Q: The target is the ribosomal-protein-alanine acetyltransferase from Bacteroides.

Target sequence: MLHIEKVEKSSEFILESVSKLISQLTSGDVYFTKSDFDNIISSECSNLYLLYNDDIIVGMFTLAHYITPTGKKYWLEDVVISEDMRGQSLGKRMVEEAIRIVSKDGKSKLMLTSKPSRIVANKLYQSVGFQKKETNVYKMDFDK

Starting minibinder: GITPRELAEALAEEPPDFSAADYGVEELERSEDGALREVGRRYREAFIREPSEEAIAAKMREILEEYEASQ

Modelled complex:
């Protein structure tokens, strides 16, 4: 049975499963440690959600949020489905669940970023109600 | 937006994003164009059956080329 749960407790099974899903997303350059996991669990602002098929983890997404003087803002991050579950329309289902979760929390905005080259994904996001926002994303890396 | 033909091309040129490719295939399967519906059906079979992202992309390219040759 497919269901989505927020991660509330540390578990070696979850750590291993999430690490495997991350390798699909980032080509293996990112290591998800127990310390990283503990930081997520202790955070009020970063919520990890897992897609289960019975007792097997087959997908994830993160909803992060913060409040500024201009309002409460949510970000959808790290949406991934296990390649073992391909062909079951689970990507759309996960994005729709993220929207449902945020919509219940009152007035806010839900945002995500996506490369222009992700044509199919970008069509999916617009089909479920996201609007393309014309803005730039700037980053600065700090290595130490 | 993009047309059903452009969607078929995007699916074949971009390795499957498992979070989104199913949606794209479903849209093709709903196309008013019967030949593109069949492309969608064949894409779905490839997406499920092929052993890797590389194999999926190669098979989708083959299916698209056969479609283009038949037009």
């Amino acid at each position: 049975m497919l269901h989505i749960e927020k991660v509330e407790k540390s578990s070696e099974f979850i750590l291993e499963s999430v690490s495997k899903l991350i390798s699909q997303l980032t080509s293996g350059d990112v290591y998800f440690t127990k310390s990283d996991f503990d930081n997520i669990i202790s955070s009020e602002c970063s919520n990890l959600y897992l897609l289960y098929n019975d007792d097997i983890i087959v997908g994830m997404f993160t909803l992060a949020h913060y409040i500024t003087p201009t309002g409460k803002k949510y970000w959808l991050e790290d949406v991934v489905i296990s390649e073992d579950m391909r062909g079951q329309s689970l990507g759309k289902r996960m994005v729709e669940e993220a929207i449902r979760i945020v919509s219940k929390d009152g007035k806010s905005k839900l945002m995500l970023t996506s490369k222009p080259s992700r044509i199919v994904a970008n069509k999916l996001y617009q089909s479920v109600g996201f609007q393309k926002k014309e803005t730039n994303v700037y980053k600065m890396d700090f290595d130490k | 937006g993009i047309t059903p033909r452009e969607l078929a091309e995007a699916l074949a040129e971009e390795p499957p994003d498992f979070s989104a490719a199913d949606y794209g295939v479903e849209e093709l399967e709903r196309s008013e164009d019967g030949a593109l519906r069949e492309v969608g059906r064949r894409y779905r079979e490839a997406f499920i059956r092929e052993p890797s992202e590389e194999a999926i992309a190669a098979k989708m390219r083959e299916i698209l080329e056969e479609y283009e040759a038949s037009q």

All structures and binding effects here are predicted by computation, not measured.

The first mutant changes the binder's leucine 11 to glutamine and aspartate 22 to valine. Leu11 rests on the target's Val120, and Asp22 hydrogen-bonds to the target's backbone at Gly87, Gln88 and Ser89. What happens?

A: It ranks lower than the starting design, which remains the template. No reliable binding arrangement emerges. Valine cannot accept those hydrogen bonds and glutamine is less suited to hydrophobic packing, so either could be responsible.

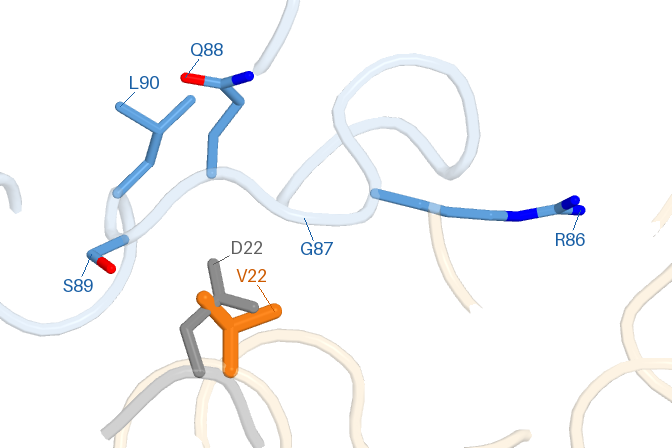
Aspartate 22 to valine near target residues Arg86 to Leu90, with the old side chain gray, the new one orange and the target's residues blue. In every panel, a dashed line is a polar contact in that particular model; the description keeps to bonds found in a majority of the models.

Q: What about serine 19 to isoleucine with alanine 21 to serine? Ser19, in a loop, only grazes target residues including Val79, Ile81 and Gly91, while Ala21 brushes the target's Val120.

A: The predicted effect is strongly positive, and this becomes the template. Ile19 packs against the target's Val79, Val80, Ile81 and Gly91, while Ser21 makes no lasting contact. The binder's Glu14 also settles against the target's Arg118 and Ile119. Covering a hydrophobic patch plausibly helps, though the changes are not separated.

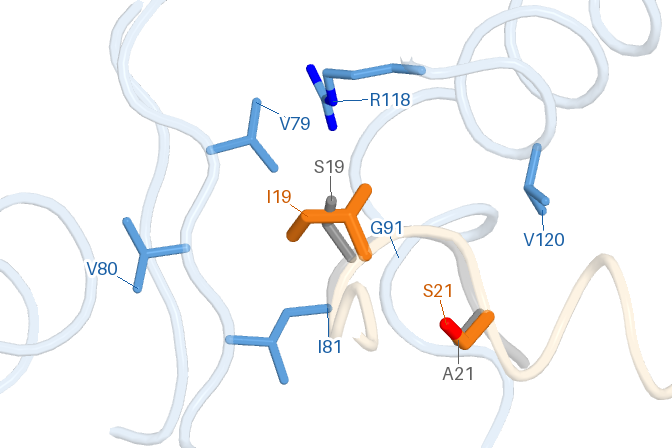
Serine 19 to isoleucine and alanine 21 to serine, with target residues including Val79, Ile81 and Val120.

Q: And tyrosine 23 to phenylalanine? This second-helix residue lies against the target's Lys92, Lys123, Leu124 and Ser127.

A: It ranks higher and is carried forward. Phe23 keeps those contacts except Lys92. The ring seems to be what counts, and removing the hydroxyl may spare the cost of burying a polar group.

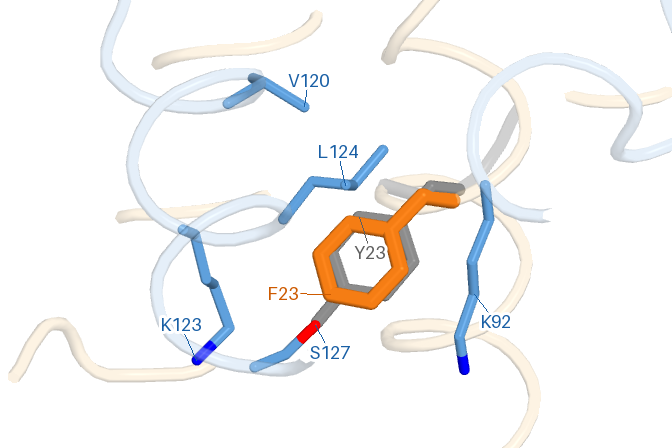
Tyrosine 23 to phenylalanine among the target's Lys92, Val120, Lys123, Leu124 and Ser127.

Q: Next is glutamate 26 to threonine with arginine 49 to isoleucine. Glu26 hydrogen-bonds to the target's Ser89, and Arg49 skims its Arg86.

A: This ranks far lower, and the binder cannot be placed with confidence. Losing glutamate's reach or charge may matter, but so may putting a β-branched residue in the third helix.

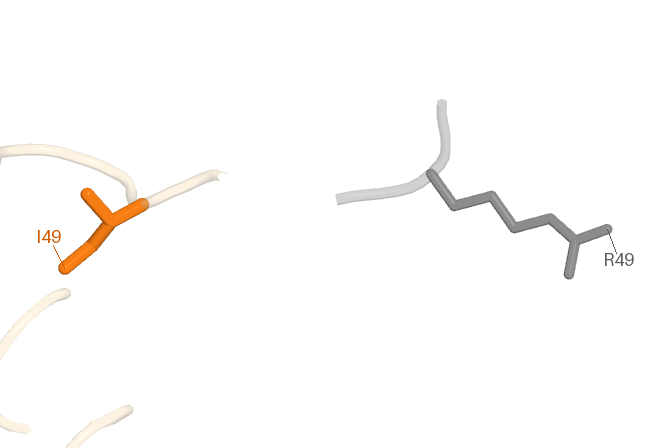
Arginine 49 to isoleucine, overlaid on the earlier design's pose, with no target residue near enough to draw.

Q: Suppose we change glutamate 26 to asparagine and glutamate 50 to lysine. The former bonds to the target's Ser89, and the latter, in a loop, bonds through its backbone to the target's Arg86.

A: The predicted effect is negative. Both hydrogen bonds survive, but the binder's Ile48 loses its backbone bond to Arg86. Added positive charge may be unwelcome near that arginine.

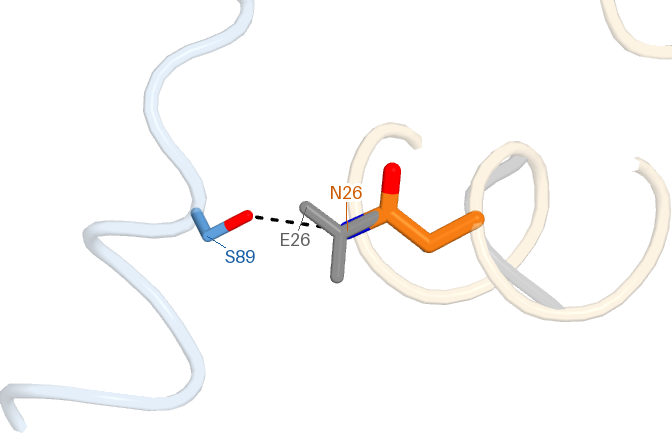
Glutamate 26 to asparagine beside the target's Ser89.

Q: How about glutamate 26 to serine with phenylalanine 47 to leucine? Besides Glu26's bond to the target's Ser89, this involves Phe47, which packs on the target's Arg86 and Gly87 and forms a backbone bond to Arg86.

A: The mutant ranks much lower. Both positions keep their hydrogen bonds, but Leu47 no longer packs on Arg86. The binder's Ile56 moves against that arginine, and Ile48 loses its bond to it. An aromatic face may suit arginine better, though Ser26 could share the blame.

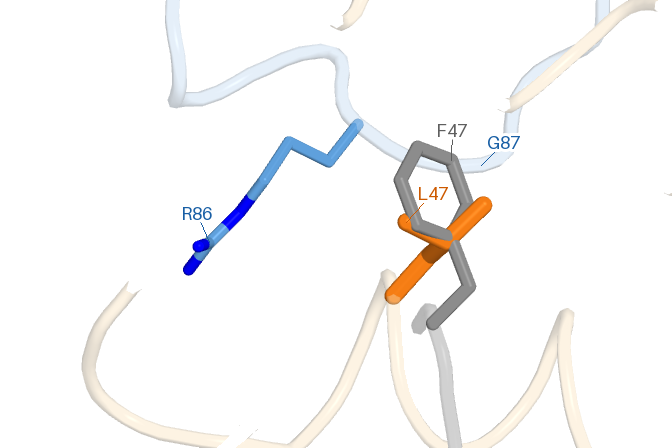
Phenylalanine 47 to leucine beside the target's Arg86 and Gly87.

Q: What does glutamate 14 to glutamine do? This loop residue packs on the target's Arg118 and Ile119 and hydrogen-bonds to the Ile119 backbone.

A: Its predicted effect is strongly negative. Gln14 hardly reaches that stretch, and the binder's Ile2, Ile19 and Ile48 also lose contacts. A carboxylate probably suits a backbone NH near an arginine, though charge need not be the whole explanation.

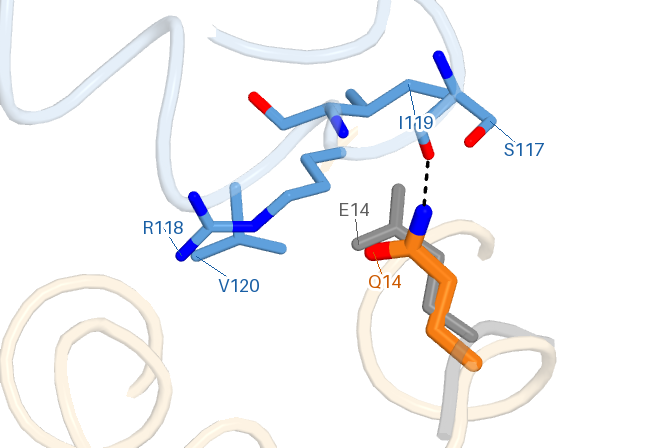
Glutamate 14 to glutamine beside target residues Ser117 to Val120.

Q: Now glutamate 13 to asparagine with isoleucine 19 to glycine. Glu13 has no stable target contact, while Ile19 covers the target's Val79, Val80, Ile81 and Gly91.

A: The predicted effect is about neutral, and the template stays. Asn13 makes no steady contact either, and Gly19 only brushes the target's Gly91 and Leu124. The binder's Ile48 again loses its bond to the target's Arg86, so that loss is not always costly. Either Ile19's packing is dispensable or Asn13 offsets its removal.

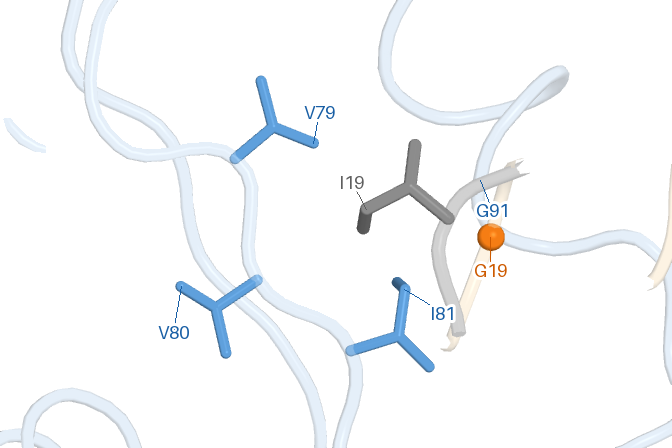
Isoleucine 19 to glycine near the target's Val79, Val80, Ile81 and Gly91.

Q: And arginine 49 to phenylalanine with isoleucine 56 to leucine? Both sit in helices and only graze the target's Arg86.

A: That ranks far lower. Phe49 has no steady contact, Leu56 still grazes Arg86, and the binder's Ile48 loses its bond there. These small shifts do not explain so large a drop.

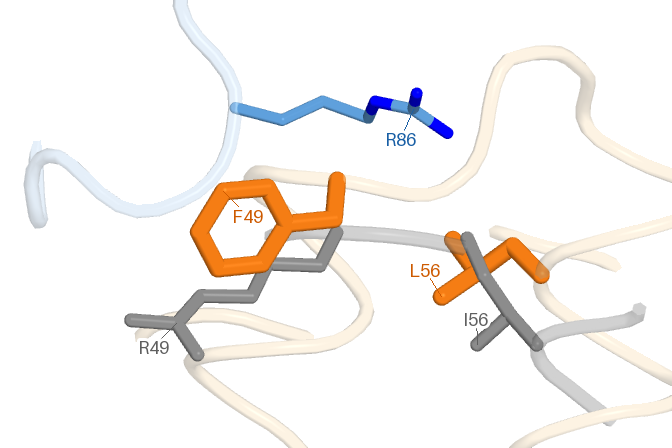
Arginine 49 to phenylalanine and isoleucine 56 to leucine, with the target's Arg86.

Q: What if the change is isoleucine 19 to tryptophan, where Ile19 meets the target's Val79, Val80, Ile81 and Gly91?

A: The predicted effect is large and negative. Trp19 gives up Val80 and reaches the target's Ala121, Leu124 and Tyr125, while the binder's Ile48 loses its bond to the target's Arg86. Wider contact is not necessarily a better fit: the bulky indole may displace the binder.

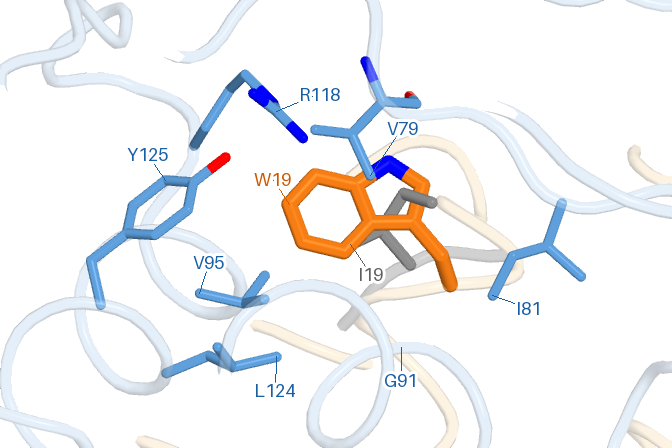
Tryptophan replacing isoleucine 19, among target residues including Val79, Ile81, Leu124 and Tyr125.

Q: Does glutamate 68 to leucine matter? It sits in the fourth helix, with no regular target contact.

A: The ranking is essentially unchanged, and the change is not kept. Leu68 also stays off the target, which probably explains the indifference.

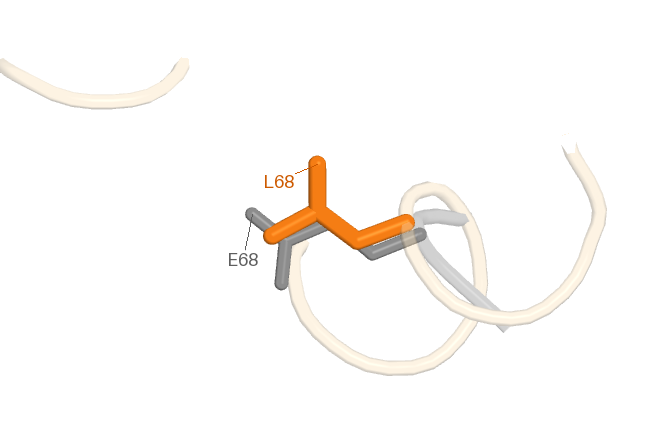
Glutamate 68 to leucine, with no target residue close enough to show.

Q: Consider alanine 20 to leucine with arginine 49 to phenylalanine. Ala20, in a loop, nestles against the target's Val120 and Ala121, and Arg49 skims its Arg86.

A: It ranks much lower, with no dependable docked structure. Leucine may be too big for alanine's space, but Phe49 appeared in another poor mutant, so the cause is uncertain.

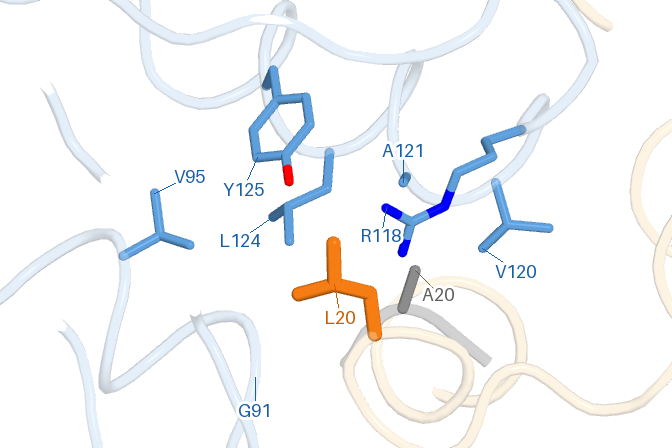
Alanine 20 to leucine among target residues including Val120, Ala121 and Leu124.

Q: What of isoleucine 19 to serine with phenylalanine 23 to alanine? Ile19 covers the target's Val79 patch, and Phe23 its Lys123, Leu124 and Ser127.

A: The predicted effect is strongly negative, and the binder's placement becomes uncertain. Both hydrophobic side chains are gone. Since the starting design docks with Ser19, the missing ring is the likelier cause, though it is not isolated.

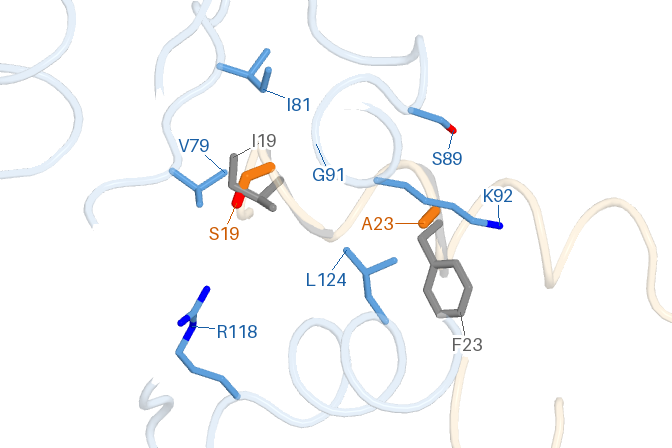
Isoleucine 19 to serine and phenylalanine 23 to alanine, with target residues including Val79, Ile81 and Leu124.

Q: And glutamate 50 to arginine, where the binder's backbone bonds to the target's Arg86?

A: This ranks far lower and yields no trustworthy complex. Although the bond uses the backbone, the side chain evidently matters. Repulsion from Arg86 is plausible and would fit the earlier mutant containing Lys50.

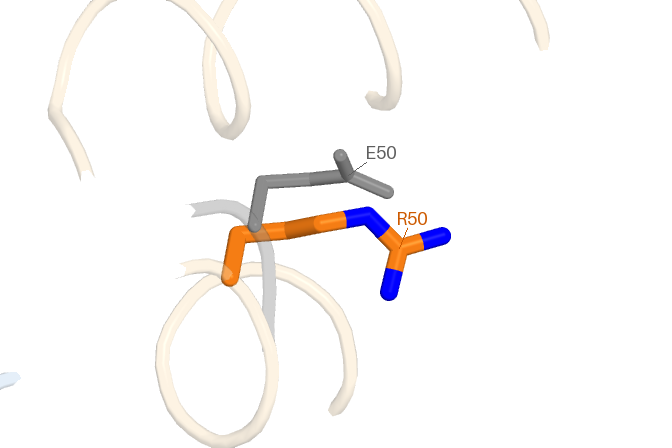
Glutamate 50 to arginine, with no target residue within drawing range.

Q: Take glutamate 13 to asparagine with valine 25 to methionine. They lie in the first and second helices, and neither touches the target consistently.

A: The predicted effect is positive, making this the new template. Neither new residue contacts the target steadily, so contacts do not explain the gain. An effect on the binder's own shape is possible.

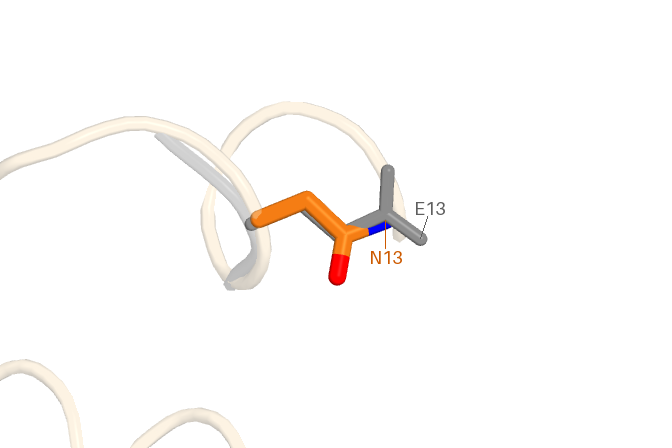
Glutamate 13 to asparagine, with no target residue near enough to appear.

Q: How does isoleucine 48 to phenylalanine fare? Ile48, in the third helix, packs on the target's Gly87 and makes a backbone bond to its Arg86.

A: It ranks much lower. Phe48 still meets Gly87 but loses the bond, and the binder's Glu27 now touches the target's Lys123. The larger ring may shift how the helices sit.

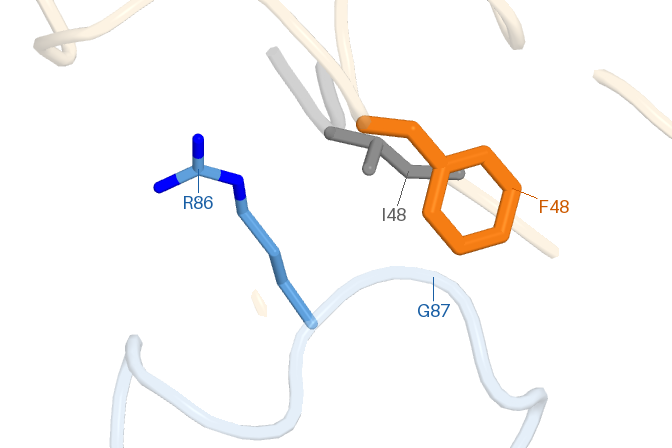
Isoleucine 48 to phenylalanine beside the target's Arg86 and Gly87.

Q: What about glutamate 14 to asparagine? Glu14 packs on the target's Arg118 and Ile119 and bonds to the backbone of its Ile119 and Val120.

A: The predicted effect is roughly neutral, so Glu14 stays. Asn14 only grazes the target's Ser117 and Ile119, and the binder's Ile2 and Ile19 lose some packing. The charge therefore seems dispensable in this template. The contacts do not explain why glutamine fared so much worse in the earlier one.

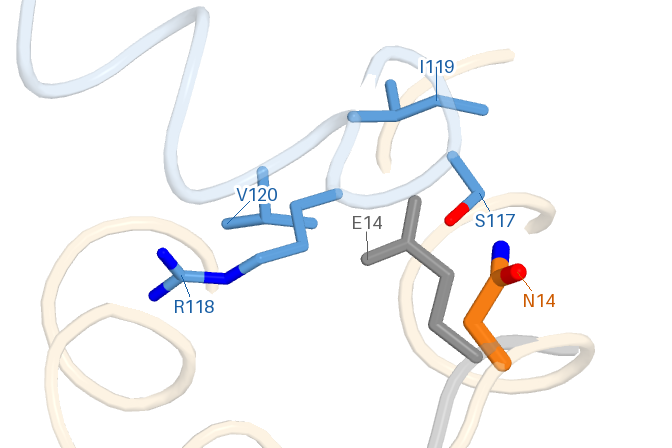
Glutamate 14 to asparagine beside target residues Ser117 to Val120.

Q: And phenylalanine 18 to aspartate with isoleucine 19 to phenylalanine? Phe18 lies against the target's Glu83 and Arg86, and Ile19 against its Val79 and Gly91.

A: It ranks about level and is not adopted. Asp18 forms a salt bridge with Arg86 and a hydrogen bond to the target's Gln24, but sits near the like-charged Glu83. Phe19 extends to the target's Val95, Ala121, Leu124 and Tyr125, while the binder's Phe47 and Ile48 lose their bonds to Arg86. Gains and losses may cancel.

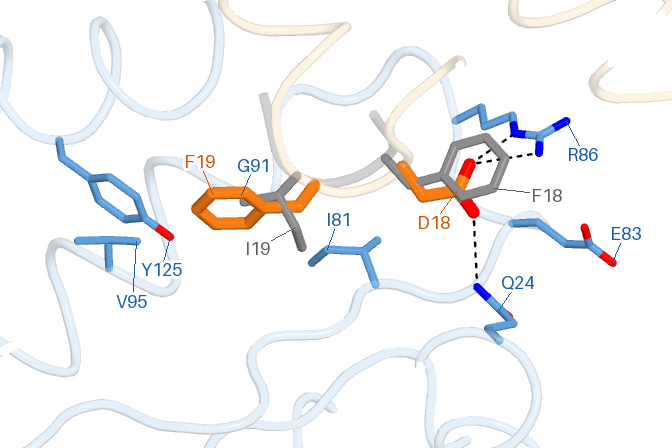
Phenylalanine 18 to aspartate and isoleucine 19 to phenylalanine, with target residues including Gln24, Glu83, Arg86 and Tyr125.

Q: Which design comes out best?

A: The one carrying Asn13, Ile19, Ser21, Phe23 and Met25. It ranks far higher than the start, with a confidently predicted interface.

Its sequence: GITPRELAEALANEPPDFIASDFGMEELERSEDGALREVGRRYREAFIREPSEEAIAAKMREILEEYEASQ

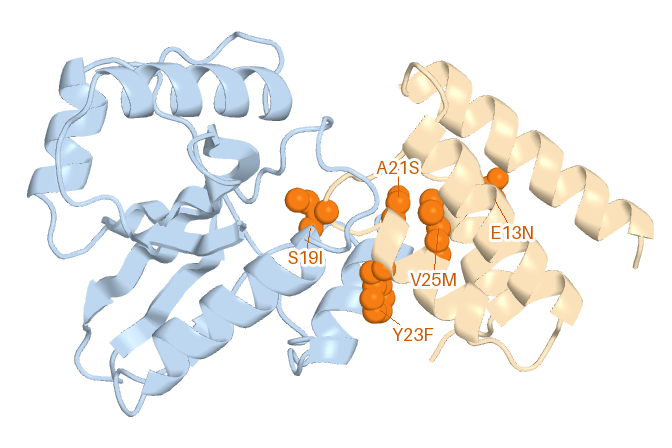
The final complex, with the target pale blue, the binder pale orange and side chains differing from the start as orange spheres.

Q: What does this target want from a binder?

A: The predictions favor nonpolar cover for the target's helix from Ile119 to Ser127, supplied by the binder's Ile2, Leu7, Ala10, Leu11, a small Ala20 and Phe23, which outranks tyrosine. Isoleucine at binder position 19 suits the target's Val79 patch, although glycine and phenylalanine are tolerated alongside other changes.

They also favor keeping the binder's acidic side chains: Asp22 and Glu26 at the target's Gly87 to Ser89 loop, and Glu14 and Asp17 near its Arg118, though asparagine can stand in at 14. Around the target's Arg86, the binder's Phe47, Ile48 and Glu50 supply backbone hydrogen bonds.

The clearest things to avoid in the binder, judging by single changes, are tryptophan at 19, glutamine at 14, phenylalanine at 48 and arginine at 50. Replacing Glu26 or Arg49 also always ranks lower, but only paired changes support that caution.